Student: The target is a bacterial putative conserved protein containing a double-stranded beta-helix domain.

Target sequence: MDKYLIKKAEIEAMPGLDKTHFLNQGARRINKSLGDLTGLTGIGFHIIELAPDSESTEYHVHYFEDECVYVLSGEGKVIIDDQEYEISEGDFIGYRAGGLPHTMINSGQEILRCIVTGQRLAHDMADYPKQNKRIYRNIGHAADLVDLSQIAHPSVGQKT

Starting minibinder sequence: SEELEELKDELEDVAERYSRGEYRSKREMFRAAYRVVLEHSSLLSKEDIKEKIKEYLEYLAEKYFGGEDFEAFYDSVMNGEDDPV

Modelled complex:
């Protein structure tokens, strides 16, 4: 727990982790977790790299965690509530908790490189609308993935 | 390899510190272990090395946690818990 500073040359040299989203084979990226390497616990902070045609993640919305993206280089598209918007170097995207579902795609010909960051709360709920699934994440427990069609909505104040 | 042995030693140090109460939670210990793995991430490109790491994590879970939570420990150490965006 002694490193606070990671220099640019070290960031550029590290291989990162090649991750594919468990619900989407086209959502593949290189993750460089600078937050974890420096001991951050309340915030995730990554440099990500997307090859052409790769999505950043599966289309989703978090209900409790804010997330955001800053584009370091390259170009692509952000999809927000099924609407496409062009993004390029210097752009910022704020994904507020409880907002609209979203993802990004590298629609360009070069690597799309971004800072991505988000909260790490003890509890969160997120939907994957195109997969018809909800994920519940609670610290200390495995994440629970459920089909939306199987979820009941009882009146939780009802005793009878 | 020498780097694999360093990774193993560092992972055991994390698990041992947890057993001494040096972390506020199991989650903090998992994150410390993931940080060790990230510092040795070049090893993770080799499938036989990943298998050896898995076996060692199982050994550590048994030795320091009574074998509980191995799957959560393995997932956290190899993949992290929570990637933004």

Tutor: Nothing here is measured, so every structure and every effect on binding is a computed prediction.

Student: The first trial makes the mutation P84H in the starting binder, our reference until a better design replaces it. What is the verdict?

Tutor: Detrimental, by prediction, so the reference stays. Pro84, in the binder's tail loop, rests against target Gly44, His46, Val116 and Thr117, and its backbone hydrogen-bonds to Arg29. Histidine keeps only Val116 of these and bonds instead to target Glu67 and Thr57, while binder Asp82 loses its salt bridge to target Arg137. The new bonds apparently do not repay those losses here.

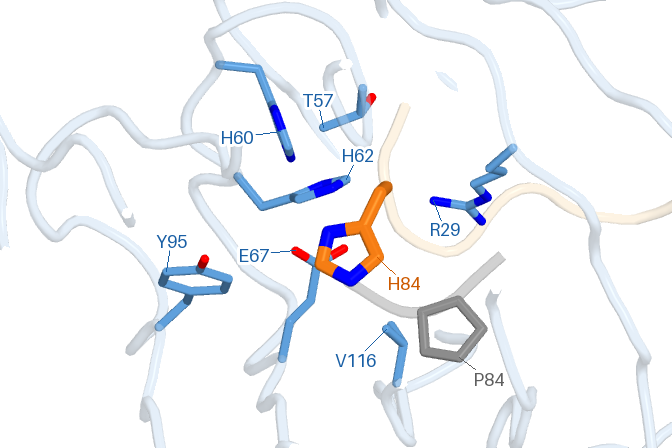
P84H, with the old binder laid onto the new pose, shows the old side chain in gray, the new in orange, and target residues including Arg29, Thr57, Glu67 and Val116 in blue. Each close-up shows one of several predicted models, with close polar atoms joined by dashes; some don't hold up in repeat predictions, and the text doesn't count them.

Student: How would you rate L38W together with D82L?

Tutor: Very harmful, most likely, and neither is kept. Binder Leu38, on helix 2, nestles against target Leu17 and Leu37, and the tail's Asp82 pairs with target Arg137. The mutant cannot be placed reliably on the target. Crowding by tryptophan and loss of the charge are both plausible causes, but this trial cannot separate them.

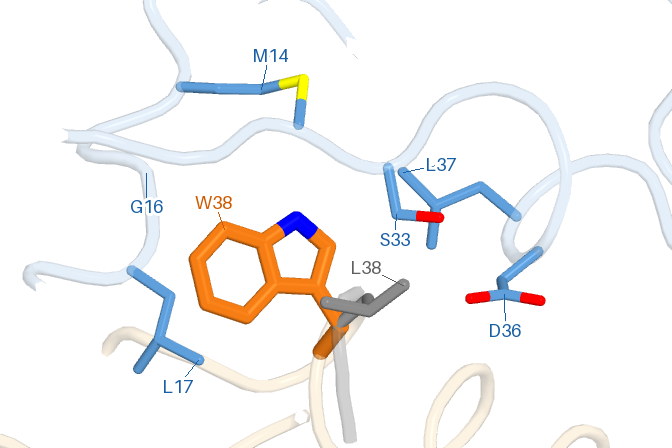
L38W is shown with target Leu17, Ser33, Asp36 and Leu37.

Student: True or false: with L38F, the binder is predicted to bind less well than the reference.

Tutor: True, far less well, so leucine stays. Phenylalanine is hydrophobic too, yet no trustworthy binding arrangement emerges. I infer that the space by target Leu17 and Leu37 suits a branched aliphatic side chain better than a rigid ring.

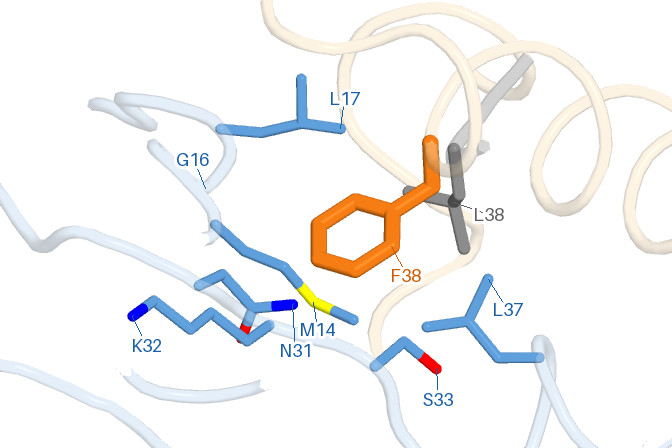
L38F is shown with target Met14, Leu17, Ser33 and Leu37.

Student: What is the verdict on R35Q?

Tutor: Detrimental in the prediction, and it is dropped. Binder Arg35, on helix 2, hydrogen-bonds to the backbone of target Lys3 and Leu37 and lies against Leu37 and Thr38. The shorter, uncharged glutamine may lack that reach, though the mutant complex is too uncertain to show what it does.

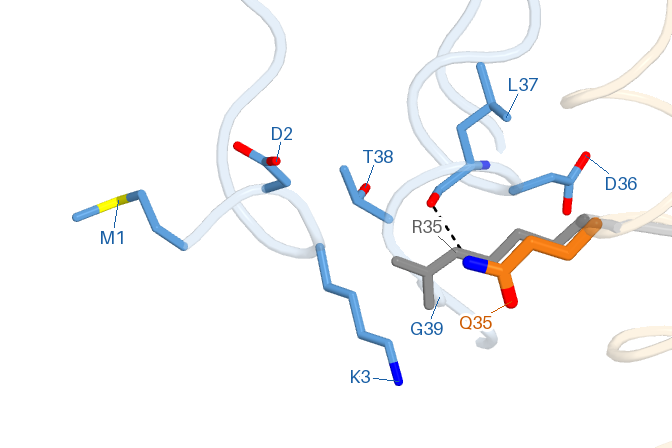
R35Q is shown with target Lys3, Leu37 and Thr38.

Student: Rate L38Y for its effect on binding.

Tutor: Very harmful, most likely, so the reference stands. Again there is no dependable placement of the binder. Tyrosine and phenylalanine each fail alone, and tryptophan fails in a pair, which suggests that aromatic rings fit poorly beside target Leu17 and Leu37.

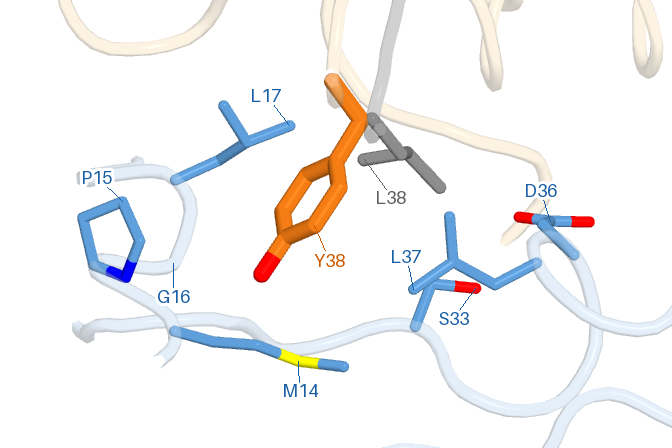
L38Y is shown with target Gly16, Leu17, Asp36 and Leu37.

Student: True or false: Y34F weakens predicted binding.

Tutor: False; it is expected to bind about as well, and the reference keeps tyrosine. At this helix 2 position, either ring leans on target Leu17 and Asp36, so the hydroxyl seems to add little.

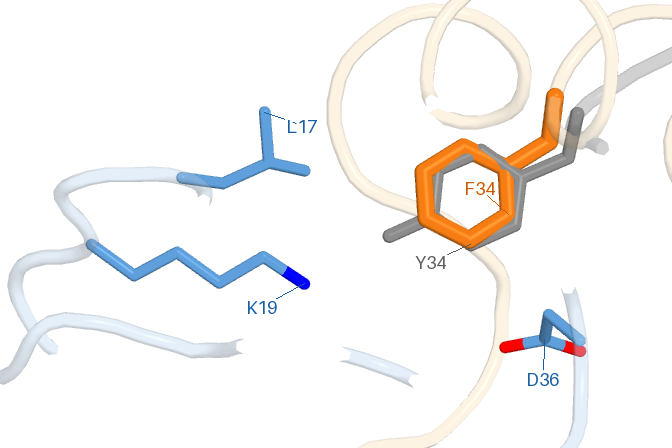
Y34F is shown with target Leu17, Lys19 and Asp36.

Student: Your verdict on S45N?

Tutor: Beneficial, as modelled, and it becomes the reference. Binder Ser45, on helix 2, has no lasting contact with the target. Asparagine hydrogen-bonds to the backbone of target Gly16 and Asp18 and sits against Leu17 and Asp18, so its longer amide appears to bridge a gap.

Elsewhere, binder Arg31 gains a salt bridge to target Asp36 and a bond to the Leu40 backbone, and binder Arg27 bonds to the backbone of target Thr41. Binder Arg35 gives up its bond to target Leu37 and its contact with Thr38.

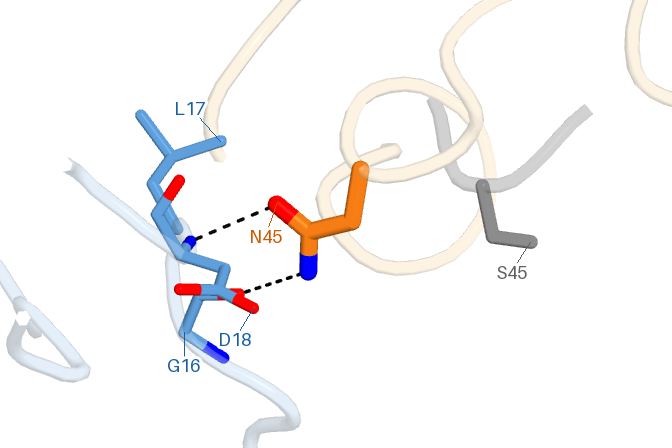
S45N is shown with target Gly16, Leu17 and Asp18.

Student: How do you rate N45L with P84Y?

Tutor: Very harmful, most likely, so both are discarded. Leucine's side chain cannot hydrogen-bond, and binder position 45 loses its hold on target Gly16 through Asp18. Binder Tyr84 only grazes target residues such as His60, His62 and Glu67, though proline's contacts in this reference are also faint. The binder shifts, and its Arg27 and Arg31 lose their new bonds while Arg35 regains its old contacts. Losing the amide probably matters, but the tyrosine may share the blame.

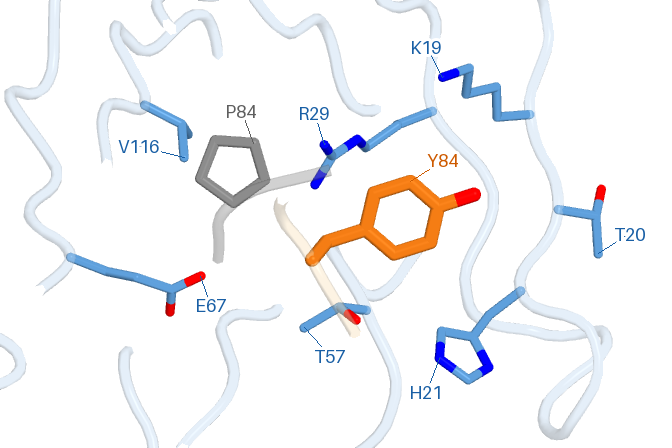
P84Y is shown with target His21, Arg29, Thr57 and Glu67.

Student: True or false: with S42A, predicted binding falls below the reference.

Tutor: False; it is computed to bind better, and this is the new reference. Both serine and alanine at this helix 2 position touch target Pro15, so the contacts do not explain the gain. Alanine favors helices and may better suit proline's nonpolar ring.

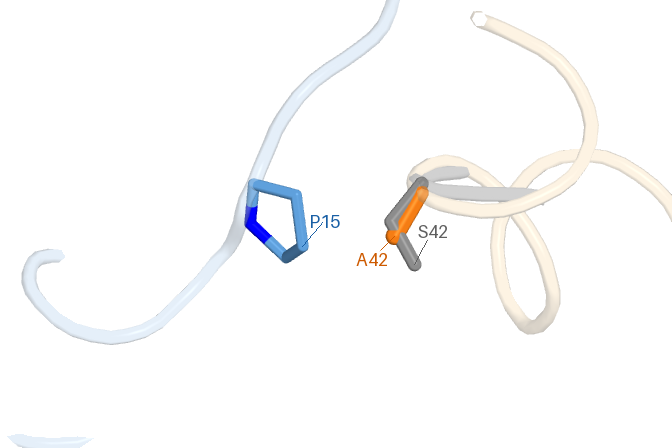
S42A is shown with target Pro15.

Student: What is the verdict on N79D?

Tutor: Neutral, by prediction, so asparagine stays. This helix 4 residue bonds to target Lys19 through its own backbone, which either amino acid can do. Binder Glu81 gains a backbone bond to target Arg137, without clear benefit.

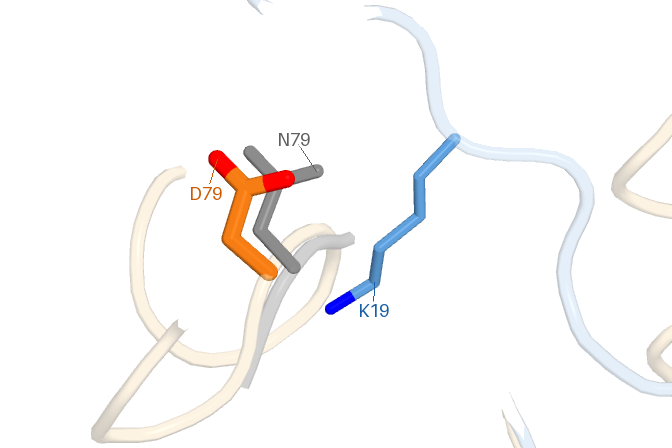
N79D is shown with target Lys19.

Student: Rate L44V combined with P84H.

Tutor: Beneficial, most likely, and both join the reference. On helix 2, binder Leu44 only brushes target Leu17, whereas valine settles against it. In the tail, His84 keeps the backbone bond to target Arg29 and trades proline's contacts with His46, Val116 and Thr117 for Glu67, Gly118 and Gln119. It also hydrogen-bonds to target Glu65 and the Gln119 backbone, while binder Val85 stops resting on target Glu67.

P84H alone is unfavorable in the starting design, where it sits differently. Histidine may help in this setting, or valine may outweigh its cost; neither can take the credit alone.

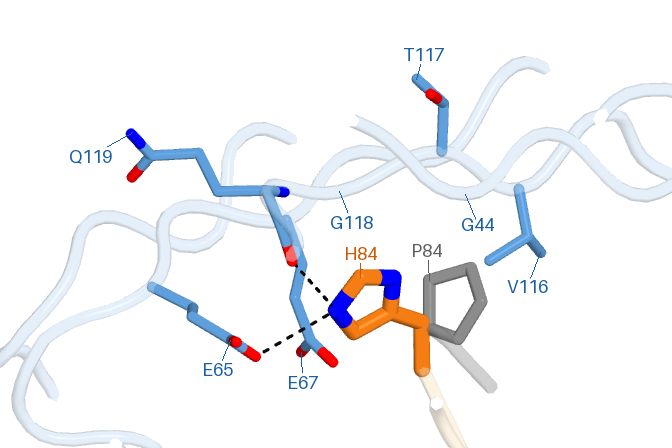
P84H is shown with target Glu65, Glu67, Gly118 and Gln119.

Student: True or false: D83L leaves the binder with weaker predicted binding than the reference.

Tutor: False; it is modelled to bind about as well, and is not adopted. The tail's Asp83 hydrogen-bonds to target Tyr128, while leucine finds no regular partner. Binder His84 loses its bonds to target Glu65 and Gln119, but binder Ser41 gains one to the backbone of target Gly16, and binder Glu81 meets target Ile139. These changes may roughly cancel.

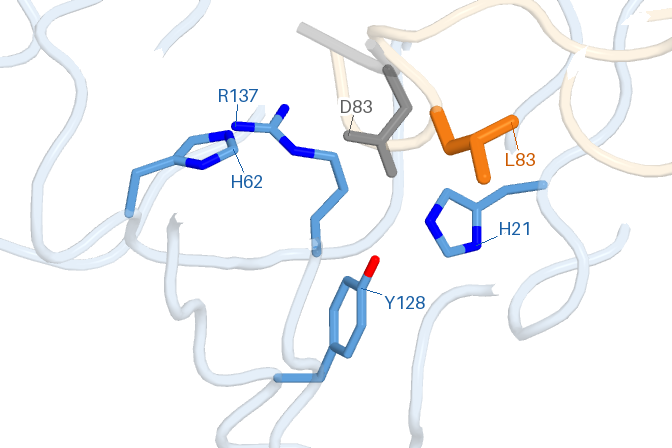
D83L is shown with target His21, His62, Tyr128 and Arg137.

Student: Your verdict on V37M with S41K?

Tutor: Strongly detrimental in the prediction, so neither is kept. On helix 2, binder Val37 lightly touches target Leu17, and binder Ser41 fits against target Gly16 and Leu17. The mutant has no credible bound position. Longer side chains may hold the helix away from the target, but either mutation could be responsible.

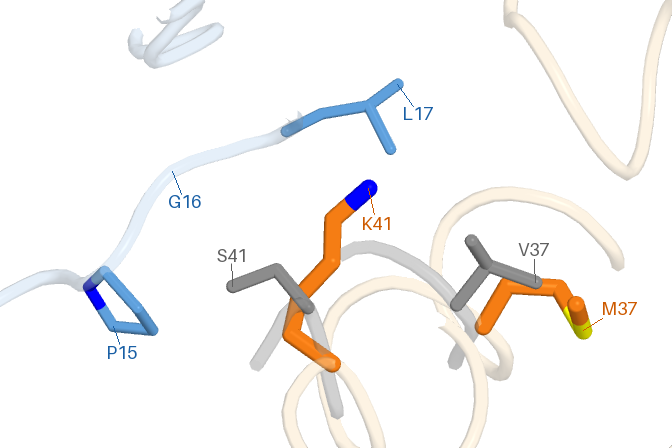
S41K and V37M are shown with target Pro15, Gly16 and Leu17.

Student: How would you rate N45S?

Tutor: Very harmful, most likely, so Asn45 stays. Serine still bonds to the backbone of target Asp18, but loses the Gly16 bond and the close fit against Leu17 and Asp18. Binder Ser41 picks up a bond to target Gly16, while binder His84 loses contacts with target Arg29, Glu65 and Glu67. This single reversal supports the idea that asparagine anchors the helix.

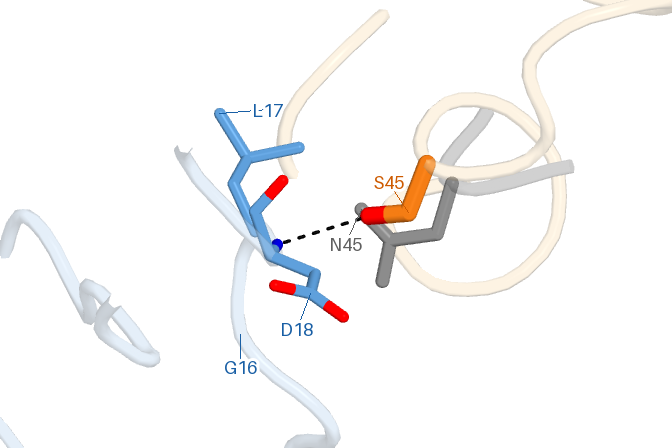
N45S is shown with target Gly16, Leu17 and Asp18.

Student: True or false: with Y34R, the binder is no longer expected to match the reference.

Tutor: False; predicted binding is about the same, and tyrosine stays. Arginine gives up the contact with target Leu17 but forms a salt bridge with Asp36, perhaps an even trade. Elsewhere, binder Asp75 and Val85 gain hydrogen bonds to the target, while binder Asn79 loses its bond to target Lys19.

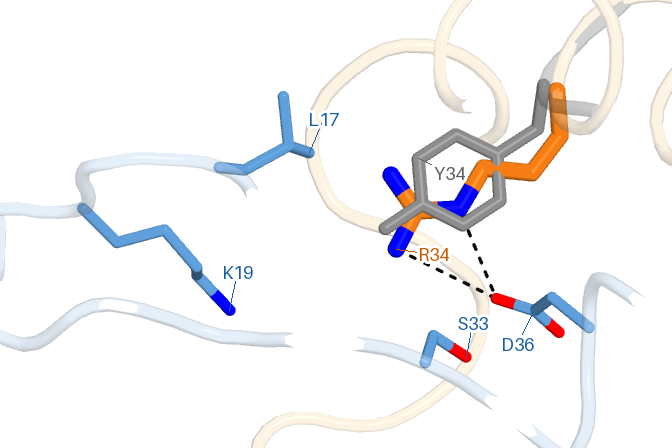
Y34R is shown with target Leu17, Lys19, Ser33 and Asp36.

Student: What is the verdict on D82Y with V85L?

Tutor: Detrimental, as computed, so the reference holds. Binder Asp82 hydrogen-bonds to target His46 and forms a salt bridge with Arg120; tyrosine lies against target Arg137 instead, and binder Asp83 takes over the old partners. Binder Val85 touches target Val69 and Val116, whereas leucine leaves Val69 and spreads over Gly44, His46, Glu67 and Val116 through Gly118. Binder His84 loses contacts with target Arg29, Glu65 and Glu67. The tail seems to rearrange unfavorably, though neither mutation is isolated.

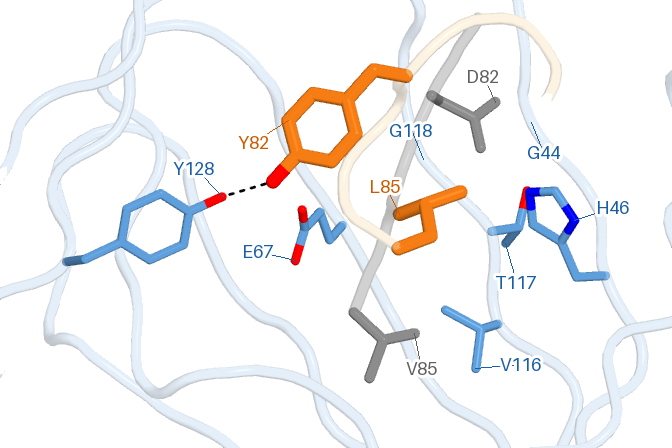
V85L and D82Y are shown with target Gly44, His46, Glu67 and Val116.

Student: Which design is best overall?

Tutor: The one carrying S42A, L44V, S45N and P84H, which is predicted to bind far better than the start, with a confidently modelled interface.

Its sequence: SEELEELKDELEDVAERYSRGEYRSKREMFRAAYRVVLEHSALVNKEDIKEKIKEYLEYLAEKYFGGEDFEAFYDSVMNGEDDHV

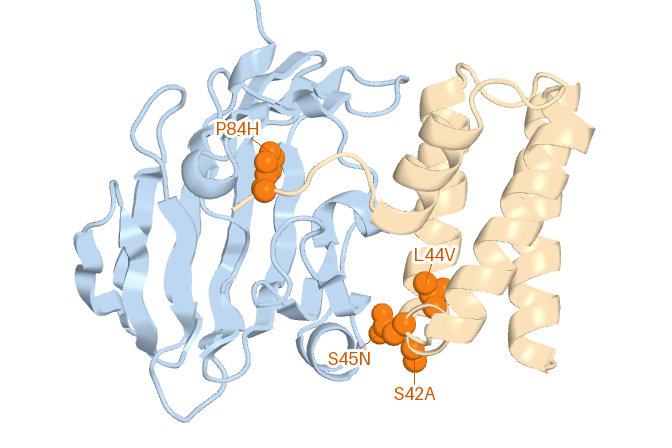
The whole final complex shows the target in pale blue and the binder in pale orange, with side chains that differ from the start as orange spheres.

Student: So what does this target want from a binder?

Tutor: The predictions favor a helix fitted closely along target Pro15 through Asp18. On the binder, that means asparagine at 45 to bond with the target backbone, alanine at 42 and leucine at 38. Val37, Ser41 and Val44 suggest compact side chains nearby, though that evidence comes from paired mutations. Position 34 accepts tyrosine, phenylalanine or arginine. Arginine is favored over glutamine at 35, and binder Arg27 and Arg31, never varied, add polar contacts around target Asp36 through Thr41.

In the favored tail, acidic Glu81 and Asp82 pair with target Arg120, His84 bonds to target Glu65, and Val85 meets target Val69 and Val116, while position 83 tolerates leucine. The predictions argue against aromatic rings at binder position 38, giving up the amide at 45, and enlarging 37 and 41 together or 82 and 85 together.